Building a nanobody interface on a DUF2564 family protein

The target today is a DUF2564 family protein from Bacillaceae, and the sequence shown may be one domain of it. DUF stands for "domain of unknown function". Here is the target sequence: MDKFSNEEVTTGYNDLKQVEVSIQSAQKMIGTATMSMSPQQLEEATNALNDAKAQLQSAKAHGTGVDEQFLQQCMQSIQTCEQQLTEAKR

The binder is a nanobody, a single antibody domain of 116 residues, and it begins as this starting design: QVQLQESGGGLVQAGGSLRLSCVASGRTLSDLNNVWFRQAPGKERKFVAAILGELLGYAESVKGRFTISRDNAKNTVHLQMNSLKPEDTAVYYCHSDTDDGLEKYWGKGTQVTVSS

Structure prediction before any mutation:
């Protein structure tokens, strides 16, 4: 049995991957919602953004030992998404 | 069949530099996440650097010294390693995967040894 399992090694990488995937999903949903201005799509985009925030907080809590600059890039992307959603809802 | 093949490892003195390459066949690297891992003797395999879409991530221990990059024309990922330390001694593995986890590919690894 392959005990390489990845518990410690891949947990750090998997956290980064989940954060990146969640941000990409939020960005795509915001783009769609901004073009349509659909209240339902704006709500779905908001939920996707909240999921990305939760994934980022989870990655930080795990203490992955990864580059703080990567985490800053993710926070900046989330902040841009928040600004876009706030303006689209007004 | 997808293959990842590392090259560029070797013996180098502390403070020196090495450039690792990982050439892929059977799959286009720009469609995948591209990652370097390393494994020191008696230790677990650890994350080193990754290209995730447009984002670059580094382990804190290598930040500022290592640079990951991809040459799409040659379907190759590189790891430029500068200011090498004995602690960087390990087998370095090229890894590629998809976000949904349905595809995962590993190279066989290349040895990097940094002497004092």
């Amino acid at each position: 049995m392959d005990k390489f399992s990845n518990e410690e090694v891949t947990t750090g990488y998997n956290d980064l991957k989940q954060v990146e995937v969640s941000i990409q999903s939020a960005q795509k949903m915001i783009g769609t919602a901004t073009m349509s201005m659909s209240p339902q799509q704006l709500e779905e985009a908001t939920n996707a953004l909240n999921d990305a925030k939760a994934q980022l907080q989870s990655a930080k809590a795990h203490g992955t030992g990864v580059d703080e600059q990567f985490l800053q890039q993710c926070m900046q992307s989330i902040q841009t998404c928040e600004q876009q959603l706030t303006e689209a809802k007004r | 069949q997808v293959q990842l093949q590392e090259s560029g490892g070797g013996l180098v003195q502390a403070g020196g530099s090495l450039r690792l390459s990982c050439v892929a066949s059977g799959r286009t690297l720009s469609d995948l996440n591209n990652v370097w891992f390393r494994q020191a003797p008696g230790k677990e395999r650890k994350f080193v650097a990754a290209i995730l879409g447009e984002l670059l991530g580094y382990a804190e221990s290598v930040k500022g010294r290592f640079t990951i990059s991809r040459d799409n024309a040659k379907n190759t990922v590189h790891l430029q390693m500068n200011s090498l330390k004995p602690e960087d001694t390990a087998v370095y593995y090229c890894h590629s995967d998809t976000d949904d986890g349905l595809e995962k590919y590993w190279g066989k690894g290349t040895q990097v040894t940094v002497s004092s």

Numbers simply count along each chain as shown, so they don't follow an antibody numbering scheme. Every structure and every effect on binding here is computed, read from how a structure prediction model rates the interface, and none of it is measured.

Let's look at how the starting design sits. Its modelled site on the target is made of two helices and the loop leading into the second. Tyr13, Leu16, Lys17, Glu20 and Val21 of the target lie on the first helix, Gly65 to Asp67 in the loop, and Phe70 and Gln73 on the second helix. The binder's Val35, Phe37, Phe47, Ala50 and Leu52 gather around target Tyr13, and Leu52 also reaches Leu16, Glu20 and Phe70. At one edge, the binder's Lys63 forms a salt bridge with target Asp67, while the backbones of Tyr58 and Glu60 hydrogen-bond to the loop. At the other, the third CDR loop brings Asp97 to target Tyr13 and Lys17, and Asp99 to Val21, close to the like-charged Glu20.

Each mutant is made from the running best, the best design so far. As each change is named, try to guess its effect before reading on.

1. Shown here is this binder carrying p.Leu52Ile, which is predicted to match the running best in binding the target. The running best stays as it is. Residue 52 sits in the second CDR loop, where Leu52 touches target Tyr13, Leu16, Glu20 and Phe70. Ile52 keeps all four and adds Lys17, while binder Phe37 loses its contact with target Val9. The likely reason for the even result is that one branched, greasy side chain replaces another of the same size.

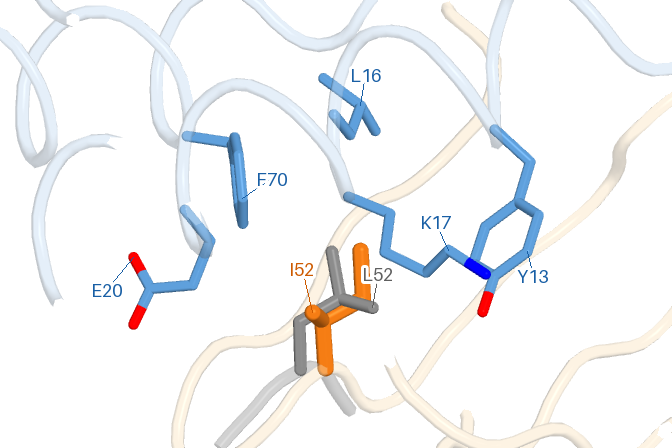
Close-up of p.Leu52Ile, with the old side chain in gray, the new one in orange, and target residues Tyr13, Leu16, Lys17, Glu20 and Phe70 in blue. Throughout, dashed lines are the polar contacts of just the one model drawn; the description keeps to bonds found in a majority of the models.

2. When p.Leu56Pro is introduced into the running best, binding to the target is predicted to hold steady. The starting design therefore remains the one to beat. Leu56 is also in the second CDR loop, but at the fringe, with only marginal contact to target Phe70 and Gln73. Pro56 keeps just a trace of the Phe70 contact. A side chain that contributes so little can probably be swapped at little cost.

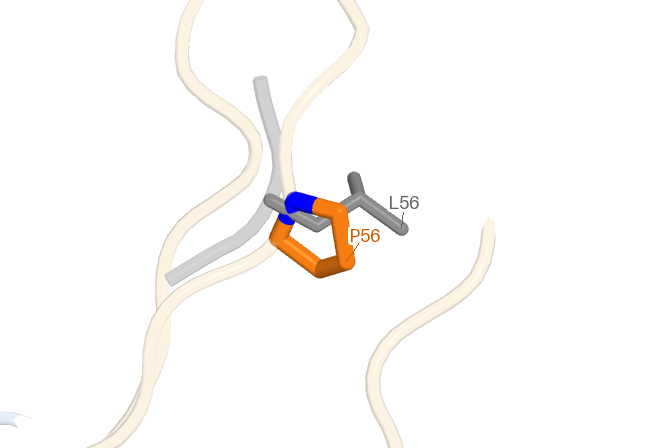
Close-up of p.Leu56Pro, where no target residue is close enough to be drawn.

3. Within the binder, the p.Gly57Val change is not predicted to alter its affinity for the target, and the running best is unchanged. Gly57, in the second CDR loop, has no side chain and only grazes target Phe70. Val57 does make contact, resting against target Val66 and Phe70. Elsewhere, though, binder Leu52 loses its own contact with Phe70, and Arg45 loses Val9. Perhaps the new greasy contact is offset by those losses.

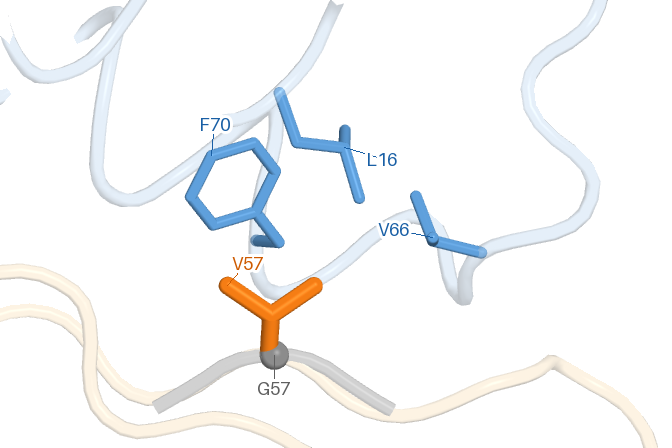
Close-up of p.Gly57Val, with target residues Leu16, Val66 and Phe70.

4. Shown here is this binder carrying p.Leu55Arg, which is predicted to outperform the running best in binding the target by a large margin. It becomes the new running best. Leu55, in the second CDR loop, touches only Phe70 of the target. Arg55 keeps that contact and extends to Glu20, Gln73 and Cys74. It forms a salt bridge with Glu20, and its side chain hydrogen-bonds to the backbone of Gln73 and to Ser77. A long, positively charged side chain plausibly suits this spot because it can meet an acidic residue and polar partners at once.

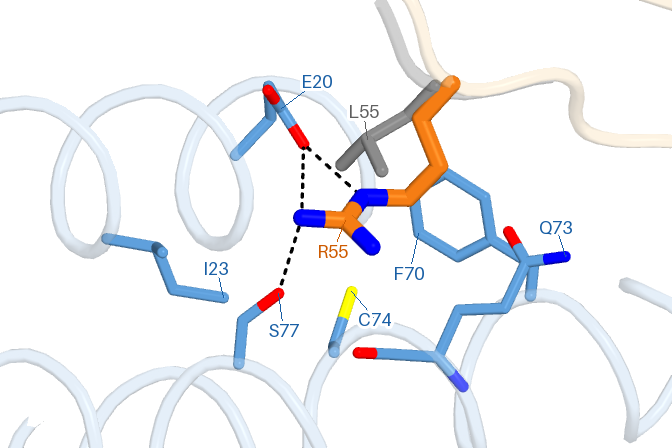
Close-up of p.Leu55Arg, with target residues Glu20, Ile23, Phe70, Gln73, Cys74 and Ser77.

5. When p.Arg55Tyr is introduced into the running best, binding to the target is predicted to decline, so Arg55 stays. Tyr55 still rests against target Glu20, Phe70 and Gln73 and still hydrogen-bonds to Ser77. What disappears is the salt bridge with Glu20, the hydrogen bond to the backbone of Gln73 and the contact with Cys74. Tyrosine is aromatic and polar but carries no positive charge, which probably explains much of the drop.

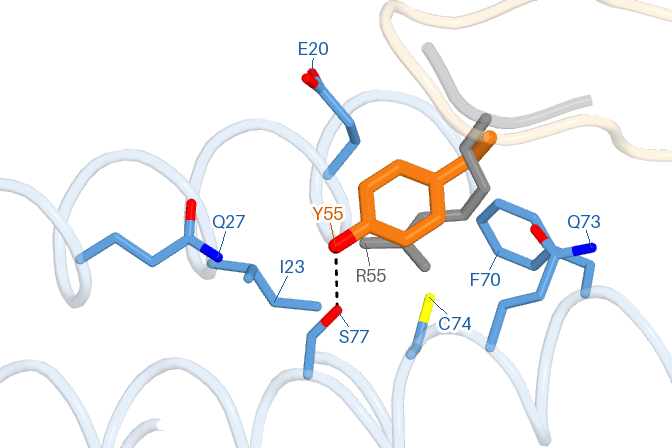
Close-up of p.Arg55Tyr, with target residues Glu20, Ile23, Gln27, Phe70, Gln73, Cys74 and Ser77.

6. Within the binder, the p.Asp99Leu change is predicted to decrease its affinity for the target, and it is not kept. Residue 99 lies in the third CDR loop, where Asp99 rests on target Val21. Leu99 touches more of the target, adding Lys17 and Glu20. Yet the neighboring Thr98 loses the hydrogen bond from its backbone to target Lys17, and Arg55 loses its packing on Gln73. The greasy side chain may sit poorly beside these charged residues, so more contact does not mean better predicted binding.

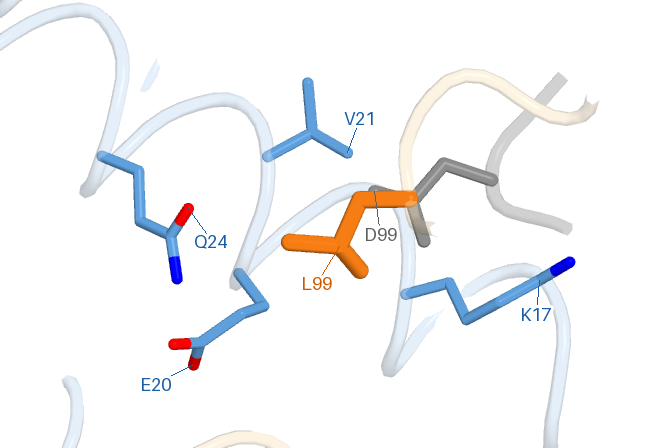
Close-up of p.Asp99Leu, with target residues Lys17, Glu20, Val21 and Gln24.

7. Shown here is this binder carrying p.Tyr58Met, which is predicted to underperform the running best in binding the target. Tyr58 remains in place. This residue closes the second CDR loop and meets target Asp67 through its backbone, with one hydrogen bond to the Asp67 backbone and another to Asp67 itself. Met58 keeps the first and loses the second. Binder Lys63 also loses a hydrogen bond to target Gln69, and Arg55 loses the one to the backbone of Gln73. The change of side chain seems to disturb this edge indirectly, since the bonds at 58 are made by the backbone.

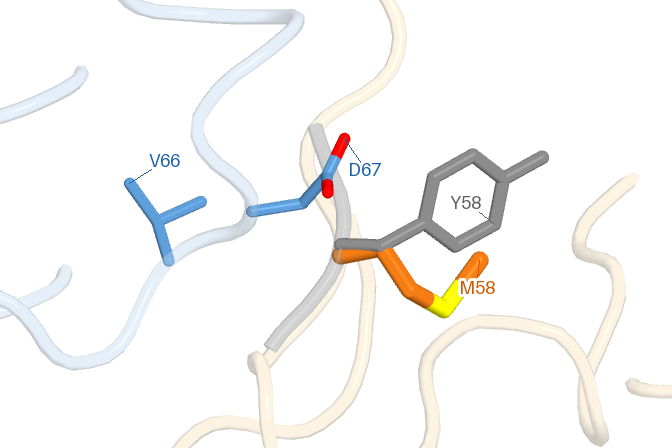
Close-up of p.Tyr58Met, with target residues Val66 and Asp67.

8. When p.Leu52Gly is introduced into the running best, binding to the target is predicted to decline sharply. Leu52 is retained. In the running best it fills the space between target Tyr13, Leu16, Glu20 and Phe70. With Gly52 the model no longer settles on a placement it trusts, so there are no new contacts to compare. Glycine has no side chain to fill that space, and the loss of a central greasy contact is the likely cause.

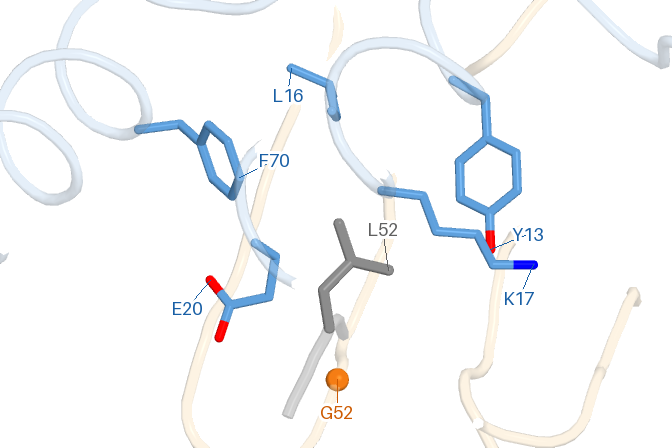
Close-up of p.Leu52Gly laid onto the earlier design's pose, with target residues Tyr13, Leu16, Lys17, Glu20 and Phe70.

9. Within the binder, the p.Asp99Val change is predicted to decrease its affinity for the target, leaving the running best as it was. Val99 still rests on target Val21, just as Asp99 does. The losses are nearby: the hydrogen bond from the Thr98 backbone to target Lys17, and Arg55's packing on Gln73 and hydrogen bond to that residue's backbone. As with leucine here, a greasy side chain gives up polarity in a charged neighborhood, which may be what costs it.

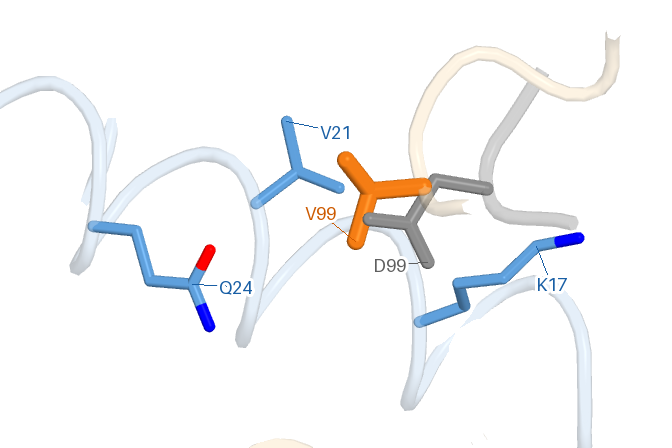
Close-up of p.Asp99Val, with target residues Lys17, Val21 and Gln24.

10. Shown here is this binder carrying p.Leu52Asn, which is predicted to underperform the running best in binding the target, and by a wide margin. The change is dropped. Asparagine is close to leucine in size, but it is polar, and here it would have to replace greasy contacts with target Tyr13, Leu16 and Phe70. The model again finds no placement it is sure of. Filling the space is apparently not enough, and the side chain probably has to be greasy too.

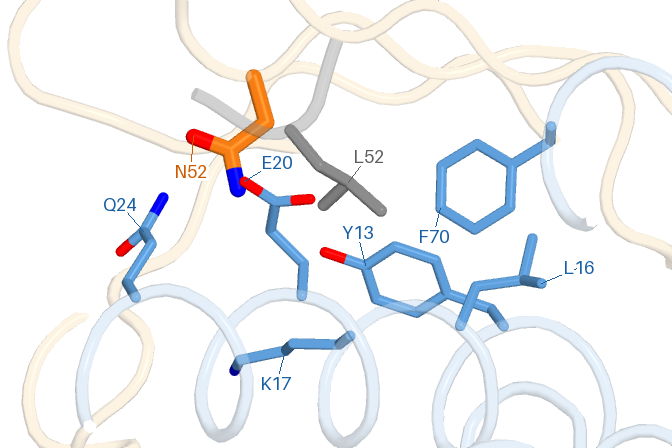
Close-up of p.Leu52Asn laid onto the earlier design's pose, with target residues Tyr13, Leu16, Lys17, Glu20, Gln24 and Phe70.

11. When p.Asp97Leu is introduced into the running best, binding to the target is predicted to decline by a large amount. Asp97 is kept. It sits in the third CDR loop, where it hydrogen-bonds to target Tyr13, packs against the same residue and forms a salt bridge with Lys17. With Leu97 the predicted complex loses its definition, and no reliable contacts can be read. Leucine can neither pair with a positive charge nor hydrogen-bond through its side chain, which likely accounts for the fall.

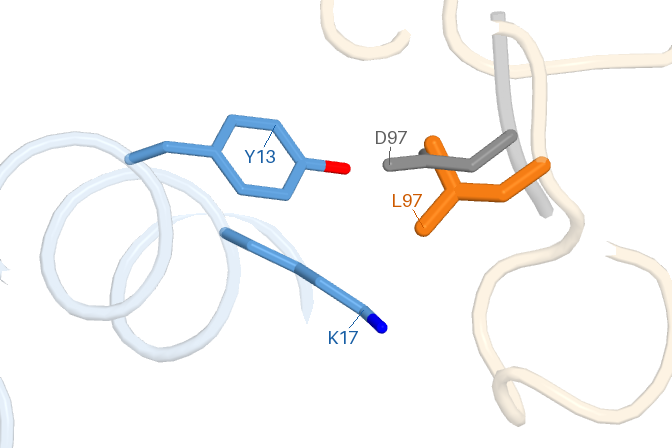
Close-up of p.Asp97Leu, with target residues Tyr13 and Lys17.

12. Within the binder, the p.Gly57Leu change is predicted to decrease its affinity for the target, so glycine remains at 57. Gly57 only brushes target Val66, Asp67 and Phe70. Leu57 packs against Leu16 and Phe70, but binder Phe47 and Leu52 both lose their contacts with that same Leu16. The larger side chain may be crowding its neighbors, taking over a surface they already cover.

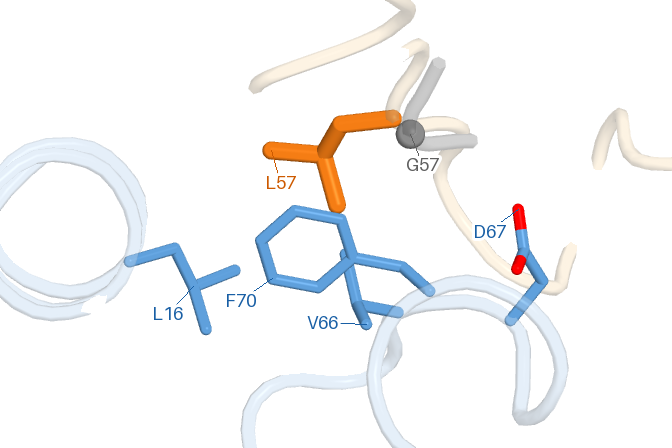
Close-up of p.Gly57Leu, with target residues Leu16, Val66, Asp67 and Phe70.

13. Shown here is this binder carrying p.Tyr58Trp, which is predicted to underperform the running best in binding the target. Tyr58 holds its place. Trp58 keeps the backbone-to-backbone hydrogen bond with target Asp67 but loses the second bond from its backbone to that residue, the same loss seen with methionine. Tryptophan is aromatic like tyrosine, so aromaticity alone does not preserve this contact. Its extra bulk may shift the strand slightly.

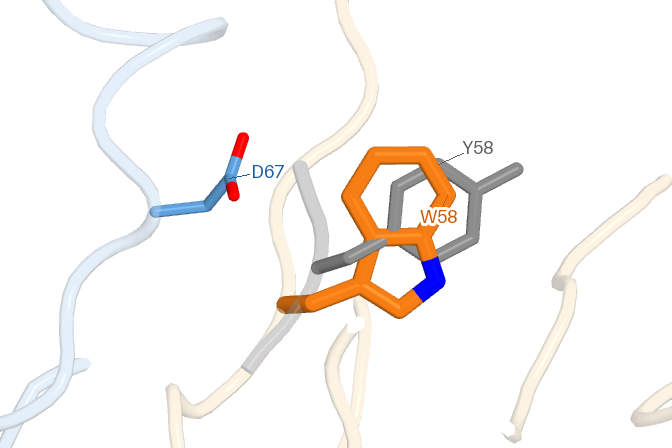
Close-up of p.Tyr58Trp, with target residue Asp67.

14. When p.Leu56Trp is introduced into the running best, binding to the target is predicted to decline. Leu56 stays. Like the leucine, Trp56 has only marginal contact with target Phe70 and Gln73, and no other contact changes. The contacts therefore don't explain this result, and it is best left as an open question.

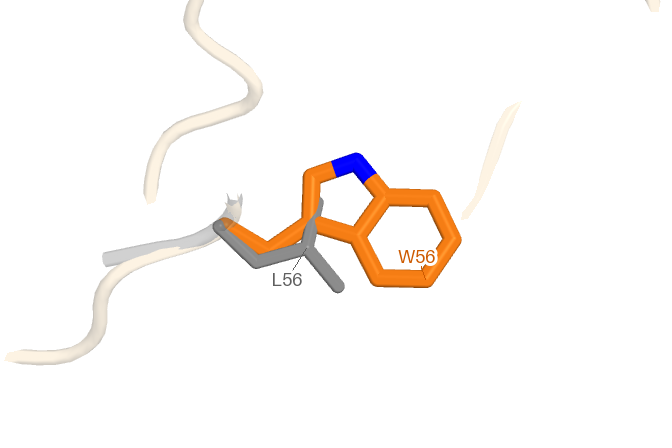
Close-up of p.Leu56Trp, where no target residue is close enough to be drawn.

15. Within the binder, the p.Val35Met change is predicted to decrease its affinity for the target substantially. The running best keeps Val35, which sits in the first CDR loop and packs against target Tyr13. With Met35 the model offers no placement it is confident in. Both side chains are greasy, so the likelier problem is size: methionine is longer, and the space beside Tyr13 may not admit it.

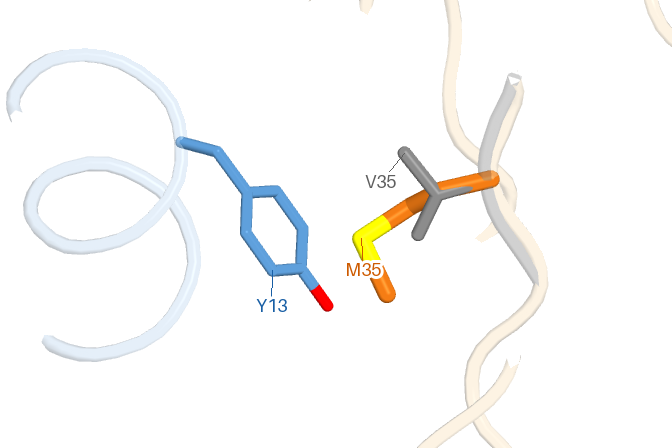
Close-up of p.Val35Met laid onto the earlier design's pose, with target residue Tyr13.

16. Shown here is this binder carrying p.Gly53Asp, which is predicted to underperform the running best in binding the target. Gly53 is kept. It lies in the second CDR loop and just grazes target Gln24. Asp53 gains a hydrogen bond to Gln24, but it also places a negative charge near target Glu20, and Arg55 loses its packing on Gln73. Repulsion between the two acids probably outweighs the new bond.

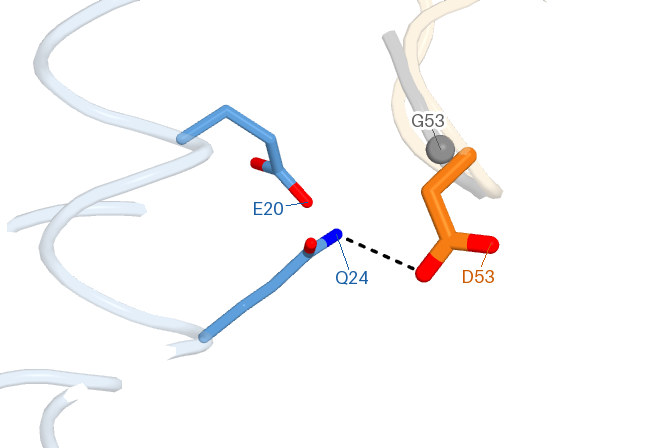
Close-up of p.Gly53Asp, with target residues Glu20 and Gln24.

17. When p.Arg55Met is introduced into the running best, binding to the target is predicted to decline, and Arg55 stays once more. Met55 still packs against target Phe70 and Cys74. It loses the salt bridge with Glu20 and the hydrogen bonds to Ser77 and to the backbone of Gln73, and binder Lys63 loses its salt bridge with Asp67. Methionine is long and flexible but uncharged, so length without charge seems insufficient here.

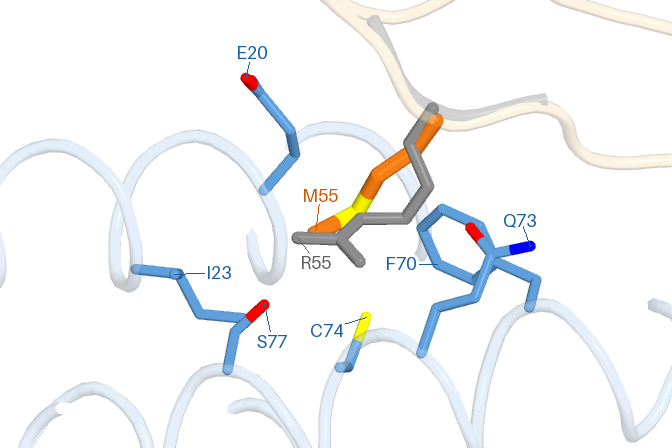
Close-up of p.Arg55Met, with target residues Glu20, Ile23, Phe70, Gln73, Cys74 and Ser77.

18. Within the binder, the p.Asp99Asn change is predicted to increase its affinity for the target, and this mutant becomes the running best. Asn99 still rests on target Val21, as Asp99 does, and it gains a hydrogen bond to Gln24. Binder Leu52 also picks up a contact with Lys17. Asparagine is close to aspartate in size and stays polar, but it sheds the negative charge, which is probably welcome this close to Glu20.

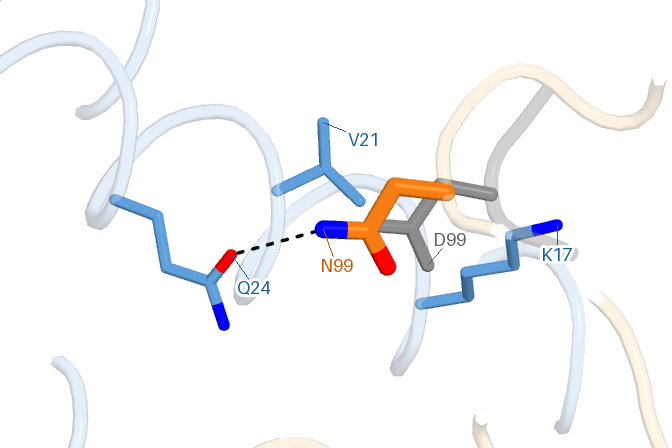
Close-up of p.Asp99Asn, with target residues Lys17, Val21 and Gln24.

That mutant is the overall best: the starting design carrying p.Leu55Arg + p.Asp99Asn, predicted to bind far better than the start. Here is its full sequence: QVQLQESGGGLVQAGGSLRLSCVASGRTLSDLNNVWFRQAPGKERKFVAAILGERLGYAESVKGRFTISRDNAKNTVHLQMNSLKPEDTAVYYCHSDTNDGLEKYWGKGTQVTVSS

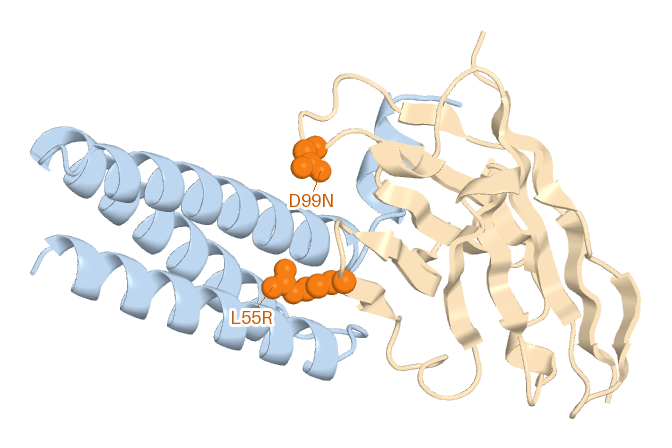
The whole final complex, with the target in pale blue, the binder in pale orange, and the side chains that differ from the start as orange spheres.

So what does this target want from a binder, as far as the predictions go? They favor a compact, greasy center around target Tyr13, Leu16 and Phe70. Position 52 wants a mid-sized greasy side chain: leucine serves, isoleucine matches it in the starting design, and glycine and asparagine both fail badly. Position 35 favors valine over the longer methionine.

Around that center, the predictions favor matched charge. Position 55 wants arginine, which can pair with target Glu20 and reach the polar groups beyond it; leucine, tyrosine and methionine all do worse. Position 97 wants aspartate, facing Lys17 and Tyr13, and leucine is a poor substitute. Position 99 favors a polar, uncharged side chain. Asparagine beats aspartate there, while valine and leucine fall behind it, though asparagine is tried only with Arg55 already in place.

At the loop edge, tyrosine at 58 is preferred to methionine or tryptophan. Lys63, which pairs with Asp67, looks useful, but no change tests it directly.

The predictions advise against a negative charge at 53, near Glu20, and against bulk at 56 and 57. Proline at 56 and valine at 57 are tolerated in the starting design, whereas tryptophan and leucine cost binding at those positions once Arg55 is present. The broader lesson is that a new contact helps only if its chemistry fits and its neighbors keep theirs.